# Shaping a minibinder against an ABM domain-containing protein

The target is an ABM domain-containing protein from Agromyces sp. Soil535, or one domain of it: MGVVMTQPFILVASYPVKPNKLDEIQDRCQSIAALVESNEPQLLAFHFYFDEAGGRLGVIQVHPDAASMERHMEVIAEHLATAWDWLDDEGGEQHWFGTPPDVLTHYAVEHGETVDAFAAHVAGFTRSQASLVG

The starting binder has 72 residues: DDEDLTDEEREEKAEEMMEEFQELLKRWRRQGGKDEELKEEILALAAEIIARFPEVAGEVGILLLFYVWFRR

Folding the sequences together gives this model.
């Protein structure tokens, strides 16, 4: 049974960075990226970008499936618990492509909500490399 | 000090703290995410749970994503 790569789950998000924390972006993002790289070998891509004009930190993540996103939440729990130190949750934007993890759908239903996502895959590809498998 | 707890007592304590954590997040969200004192309480409890019960850190992360970071 090989890796299932038929429908990636993609997250694009951005958040304002607190103005007094701009000098800390490089170190914080490098630390998070290193943690993610070492703990999530199945993750296909993970990149931070900074919009200097808008003062916004952007992240793009390409996961092979929703289970990879659940693993990611385990890896970065401490970051999420301390993110208010340097990121502003107000003005945040998230765009999800693919079926959300079941656990998030469960919480949304409990609140009478839906998870806003582009869930219906139409077409596309992800290049498969031997190095990604092994 | 959790060193004196049995495995069952430890699991029960973690469950109690996670229930409290989720109730704080639900309240914070119902109030529109504007209560700064409640925000500080949520931060402190999240840090405490992760430090004392690292085995549930994944669930802490999922709850923070859903209640705070995903919606905003």
């Amino acid at each position: 049974m090989g890796v299932v790569m038929t429908q990636p789950f993609i997250l694009v998000a951005s958040y304002p960075v607190k103005p007094n924390k701009l000098d800390e972006i490089q170190d914080r993002c490098q630390s998070i990226a290193a943690l993610v790289e070492s703990n999530e070998p199945q993750l296909l891509a993970f990149h931070f970008y900074f919009d200097e004009a808008g003062g916004r930190l952007g992240v793009i993540q390409v996961h092979p499936d929703a289970a990879s996103m659940e693993r990611h939440m385990e890896v970065i729990a401490e970051h999420l618990a301390t993110a208010w130190d340097w990121l502003d949750d107000e003005g945040g934007e998230q765009h999800w492509f693919g079926t959300p993890p079941d656990v998030l759908t469960h919480y949304a239903v409990e609140h009478g909500e839906t998870v806003d996502a582009f869930a219906a895959h139409v077409a596309g590809f992800t290049r498969s490399q031997a190095s990604l498998v092994g | 000090d959790d060193e004196d707890l049995t495995d069952e007592e430890r699991e029960e304590k973690a469950e109690e703290m996670m229930e409290e954590f989720q109730e704080l997040l639900k309240r914070w969200r119902r109030q529109g995410g504007k209560d700064e004192e409640l925000k500080e309480e949520i931060l402190a409890l999240a840090a405490e749970i992760i430090a004392r019960f690292p085995e549930v850190a994944g669930e802490v992360g999922i709850l923070l994503l859903f209640y705070v970071w995903f919606r905003r």

The target site combines helical residues, including Met73, Trp84, Tyr107 and His111, with strand residues such as Tyr15 and Trp96 and the acidic loop residues Asp89, Glu90 and Glu113. The binder meets it mainly through the third of its three helices. All structures and outcomes here are computed, and none is measured in the laboratory. Each trial mutates the binder, starting from the best design so far.

## Trial 1

For p.Leu65Ser/p.Arg72Glu, the verdict is much worse predicted binding. Binder Leu65, in helix 3, rests against target Met73, Trp96 and Leu104, while the terminal Arg72 has no stable partner. The variant cannot be placed reliably on the target. Small, polar serine probably suits this hydrophobic patch poorly, although neither mutation is tested alone.

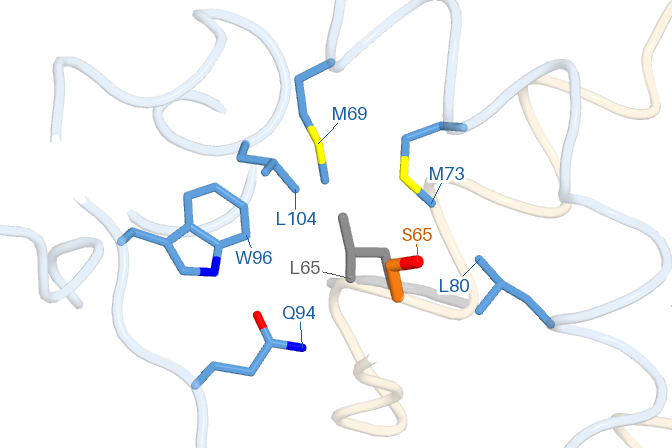
Binder p.Leu65Ser is overlaid on the earlier pose, old side chain gray and new orange, with target Met73, Trp96 and Leu104 in blue. Dashes in these pictures mark polar contacts in a single prediction; the text counts only contacts that most of the models share.

## Trial 2

The pair p.Lys34Leu/p.Arg72Tyr makes the modelled binder far less adherent, leaving its position uncertain. Leucine cannot keep the salt bridge from binder loop residue Lys34 to target Glu90. Binder Arg72 is again replaced, however, so its loss may also matter.

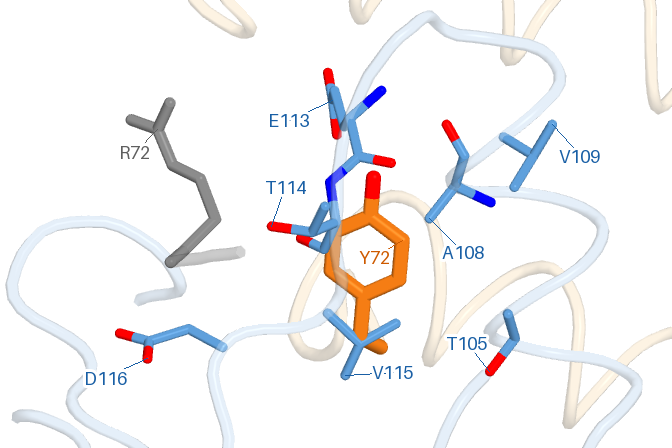
Binder p.Arg72Tyr is overlaid near target Glu113, Val115 and Asp116.

## Trial 3

Given p.Ala57Thr/p.Phe66Val, binding is expected to fall far short of the best design so far. In binder helix 3, Ala57 only grazes target Ala77, but Phe66 lies against target Leu104, Tyr107, Ala108 and His111. No dependable complex emerges, plausibly because valine cannot span the surface that the ring covers.

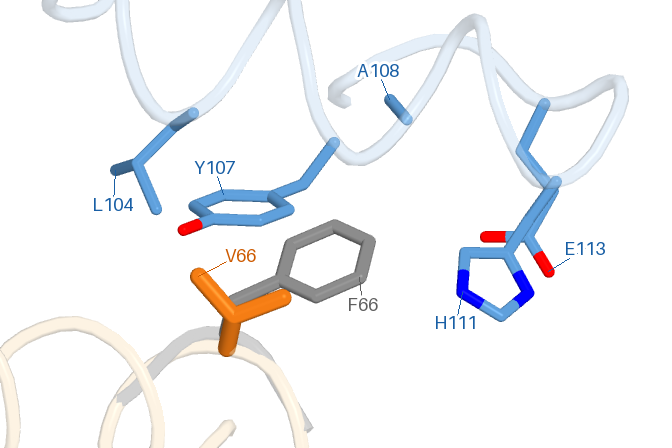
Binder p.Phe66Val is overlaid beside target Leu104, Tyr107 and His111.

## Trial 4

Carrying p.Gly33Asn/p.Ala46Leu/p.Trp69Asn, the binder greatly underperforms in predicted binding and has no settled placement. Binder Gly33 and Ala46 make only marginal contact. Binder Trp69, however, nestles among target Tyr15, Ala83, Trp84 and Leu87 to Asp89. Exchanging its broad indole for a small amide is the likeliest cause.

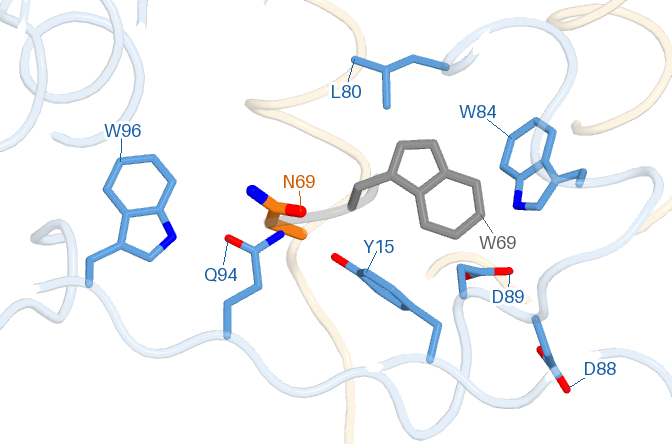
Binder p.Trp69Asn is overlaid among target Tyr15, Trp84 and Asp89.

## Trial 5

With p.Gly61Val/p.Leu63Lys/p.Arg71His in place, the design is predicted to bind much worse, with no trustworthy arrangement. Binder Gly61 lies close to target Met73, Ala77 and Leu80, where valine may crowd. Binder Lys63 introduces charge where leucine meets target Tyr107, and binder Arg71 has no lasting contact to lose. The starting design remains the best so far.

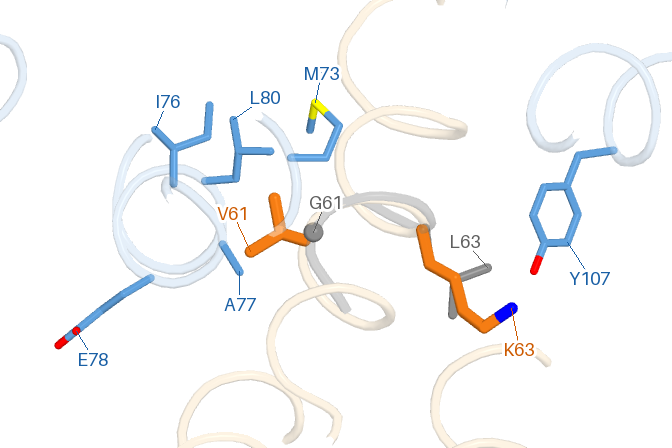
Binder p.Gly61Val/p.Leu63Lys is overlaid near target Met73, Ala77 and Tyr107.

## Trial 6

For p.Gln22Lys/p.Lys26Arg/p.Gly61Ala, the verdict is improved predicted binding. Binder Ala61 now packs against target Met73 and Ala77, which glycine only brushes, while the two helix 1 positions make little contact before or after. A methyl group that fills a small gap and favors helix formation may explain the gain, despite a lost backbone hydrogen bond between binder Trp69 and target Tyr15. All three mutations carry forward.

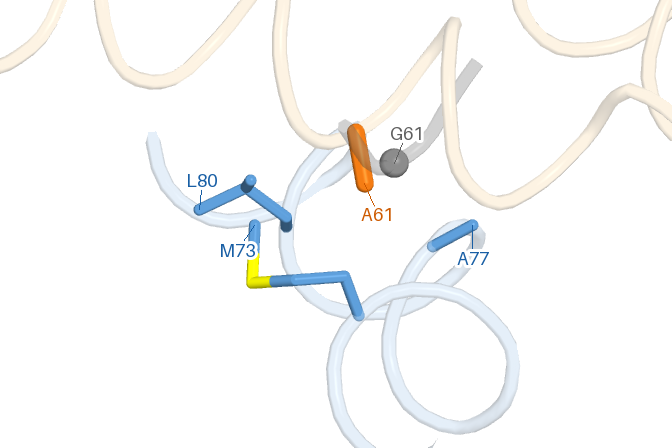
Binder p.Gly61Ala appears with target Met73, Ala77 and Leu80.

## Trial 7

The pair p.Ile62Phe/p.Phe70Gly makes the modelled binder more adherent. Binder Phe62, in helix 3, keeps isoleucine's contacts with target Met73, Val103 and Leu104 and adds Met69, Glu70 and Pro101. Binder Gly70 gives up packing against target Trp96 and Val115, while binder Arg26 gains a salt bridge to target Glu110. Broader packing or a more flexible tail could be responsible, and both mutations are kept.

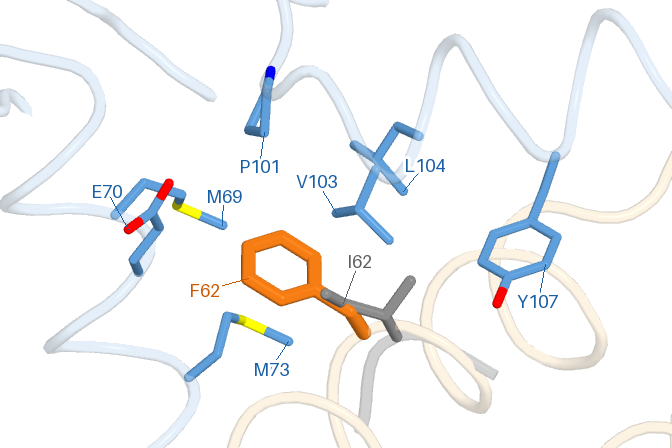
Binder p.Ile62Phe appears with target Met69, Met73, Pro101 and Val103.

## Trial 8

Given p.Lys39Val/p.Leu43Met/p.Tyr67Phe, binding is expected to fall well below the best design so far. Binder Lys39 and Leu43, in helix 2, both lean on target Trp84, and binder Tyr67, in helix 3, hydrogen-bonds to target His111. The variant has no reliable placement, perhaps because it disturbs the tryptophan's cover while also removing the tyrosine hydroxyl.

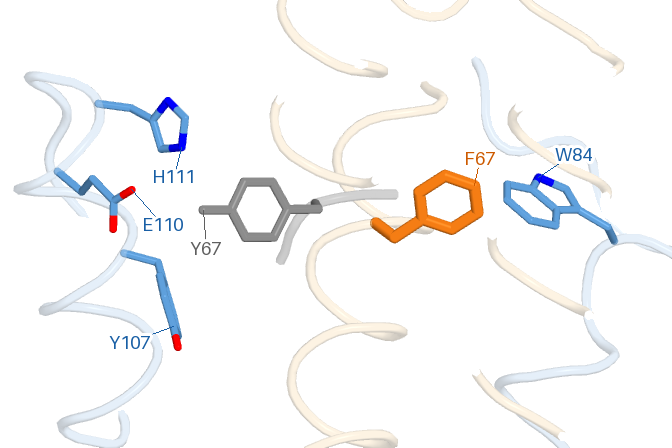
Binder p.Tyr67Phe is overlaid near target Tyr107, Glu110 and His111.

## Trial 9

Carrying p.Arg29Glu/p.Glu59Gln/p.Val68Ile, the binder does far worse in predicted binding, and its orientation is unresolved. Binder Arg29, in helix 1, pairs with target Glu113, so glutamate probably turns attraction into repulsion. Isoleucine may also crowd target Trp84 and Asp89, where binder Val68 fits. Binder Glu59 only skims target Tyr107.

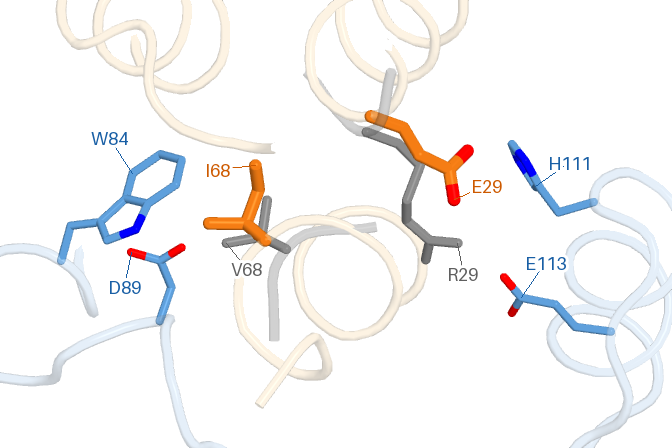
Binder p.Arg29Glu/p.Val68Ile is overlaid near target Trp84, Asp89 and Glu113.

## Trial 10

With p.Leu43Phe/p.Tyr67Phe in place, the design is predicted to bind worse. Binder Phe67 still touches target His111 but loses the hydrogen bond, along with packing against target Tyr107. Binder Phe43 reaches target Ala81 as well as Trp84, yet binder Trp28 and Lys39 lose their hold on that tryptophan. Either the missing hydroxyl or the added bulk could account for the decline.

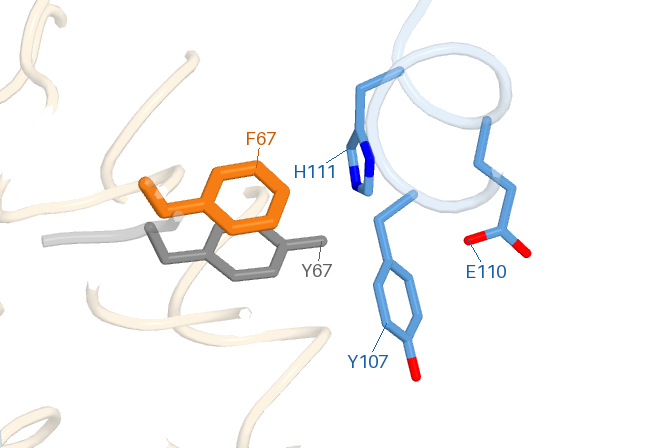
Binder p.Tyr67Phe appears with target Tyr107, Glu110 and His111.

## Trial 11

For p.Phe66Val/p.Tyr67Phe, the verdict is sharply worsened predicted binding, without a credible complex. Both original rings engage target Tyr107 and His111, so the pair removes an aromatic surface and a hydrogen bond from one patch. Each mutation has appeared in earlier losses, though never alone.

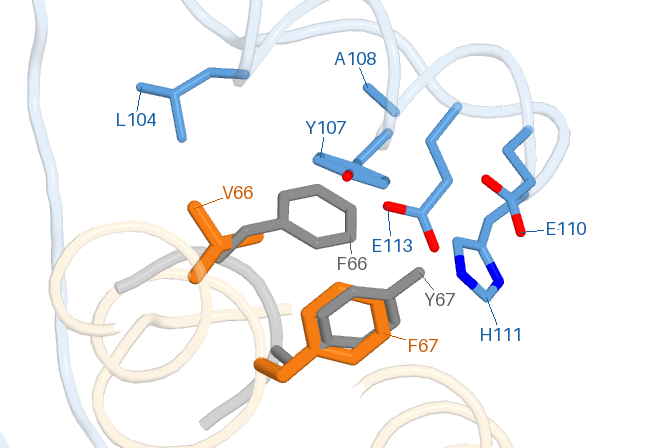
Binder p.Phe66Val/p.Tyr67Phe is overlaid beside target Tyr107, Ala108 and His111.

## Trial 12

The set p.Arg29Phe/p.Val68Ile/p.Arg71Ser makes the modelled binder much less adherent, with no clear docking position. In the best design so far, binder Arg29 pairs with target Glu113, and binder Arg71 now pairs with target Asp89 and Glu90. Neutral replacements cannot form these salt bridges, and the larger binder Ile68 is again a possible contributor.

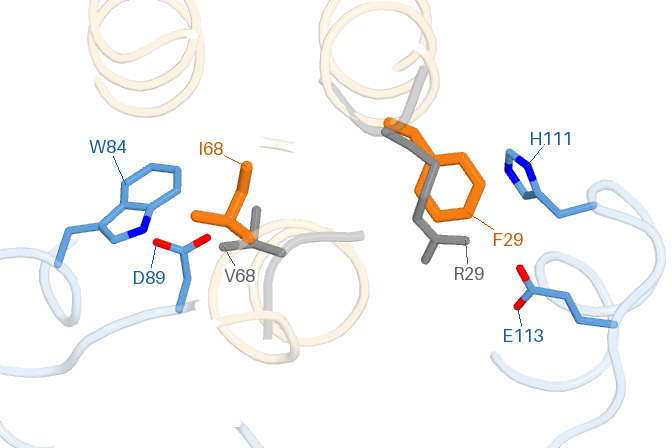
Binder p.Arg29Phe/p.Val68Ile is overlaid near target Trp84, Asp89 and Glu113.

## Trial 13

Given p.Leu43Pro/p.Phe62Leu, binding is expected to surpass the best design so far. Binder Pro43 preserves contact with target Trp84, although proline usually strains a helix. Binder Leu62 retains only target Met73 and Val103 from phenylalanine's wider patch. The contacts do not explain this gain, but they suggest that a ring is unnecessary here. Both mutations carry forward.

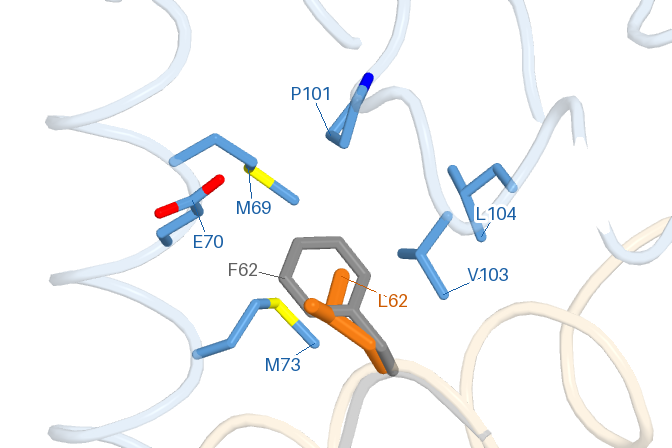
Binder p.Phe62Leu appears with target Met69, Met73, Val103 and Leu104.

## Trial 14

Carrying p.Ala61Val/p.Trp69Phe, the binder greatly underperforms the best design so far in predicted binding. Binder Phe69 stays in the pocket but loses target Leu87 and Asp88, as well as the backbone hydrogen bond to target Tyr15, which tryptophan has regained by this stage. Binder Val61 adds contact with target Leu80, yet its branching may shift the helix. Salt bridges to target Glu90 and Glu110 also disappear.

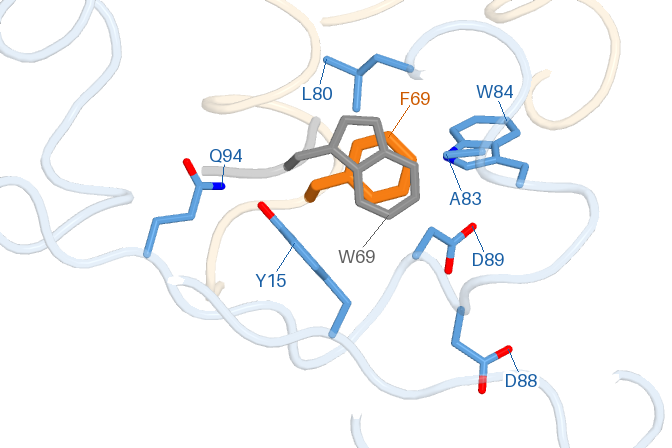
Binder p.Trp69Phe appears with target Tyr15, Trp84, Asp88 and Gln94.

## Trial 15

With p.Lys34Arg/p.Leu38Arg in place, the design is predicted to bind worse. Binder Arg34 keeps the positive charge but loses the salt bridge to target Glu90, suggesting that geometry matters too. Binder position 38, in helix 2, only grazes target Trp84 with either side chain.

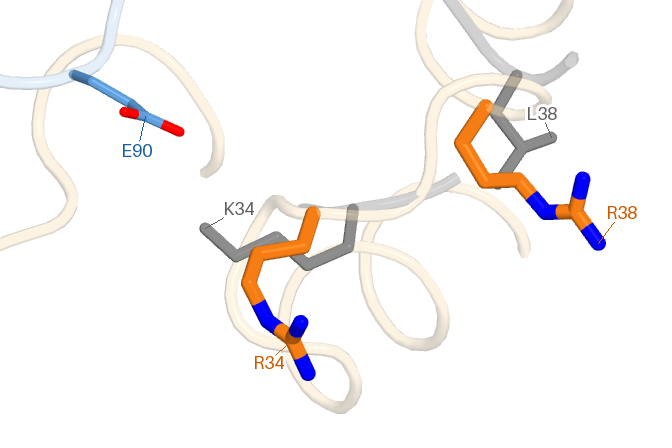
Binder p.Lys34Arg/p.Leu38Arg appears with target Glu90.

## Trial 16

For p.Ala46Ile/p.Val68Ala, the verdict is much weaker predicted binding. Binder Ala68 scarcely reaches target Trp84 and Asp89, against which valine packs. Binder Ile46, in helix 2, gains packing against target Ala81 while binder Leu64 loses it. A gap at one position and crowding at the other may together unsettle the interface.

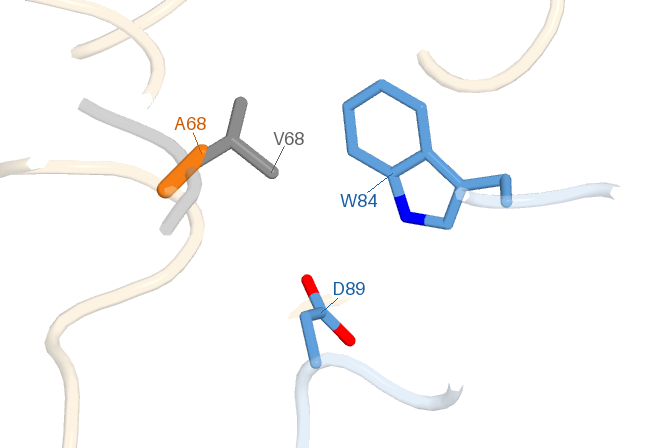
Binder p.Val68Ala appears with target Trp84 and Asp89.

## The resulting design

The overall best comes from trial 13. It carries p.Gln22Lys/p.Lys26Arg/p.Leu43Pro/p.Gly61Ala/p.Ile62Leu/p.Phe70Gly and is predicted to bind far better than the start, through a confidently modelled interface.

Its sequence is: DDEDLTDEEREEKAEEMMEEFKELLRRWRRQGGKDEELKEEIPALAAEIIARFPEVAGEVALLLLFYVWGRR

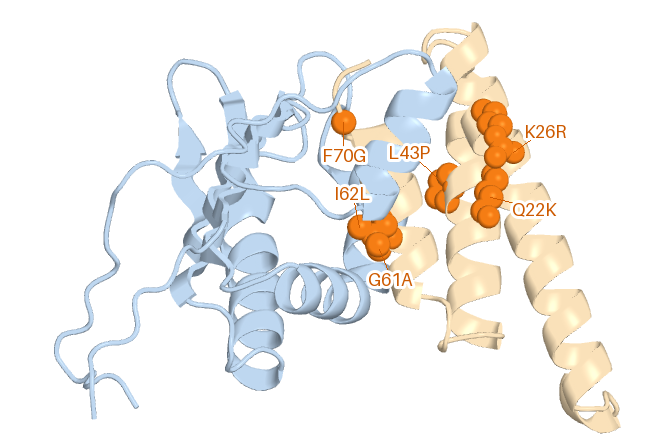
The whole complex shows the target in pale blue and the binder in pale orange, with side chains that differ from the start as orange spheres.

## What this target wants from a binder

The predictions favor a largely hydrophobic helix 3 with closely matched side chains, although grouped mutations leave each individual role an inference. On the binder, small Ala61 and nonpolar residues at 62 and 65 cover target Met73. Binder Phe66 and Tyr67 offer rings and a hydrogen bond around target His111, while binder Val68 and Trp69 fit beside target Trp84, which helix 2 also covers.

Around this core, the predictions favor positive charge: binder Arg26, Arg29 and Lys34 meet target Glu110, Glu113 and Glu90, respectively, and binder Arg72 meets target Asp89. They disfavor binder variants that shrink positions 65, 66, 68 or 69, enlarge 46 or 68, put valine at 61, remove the Tyr67 hydroxyl, or replace Arg29, Lys34 or the terminal arginines.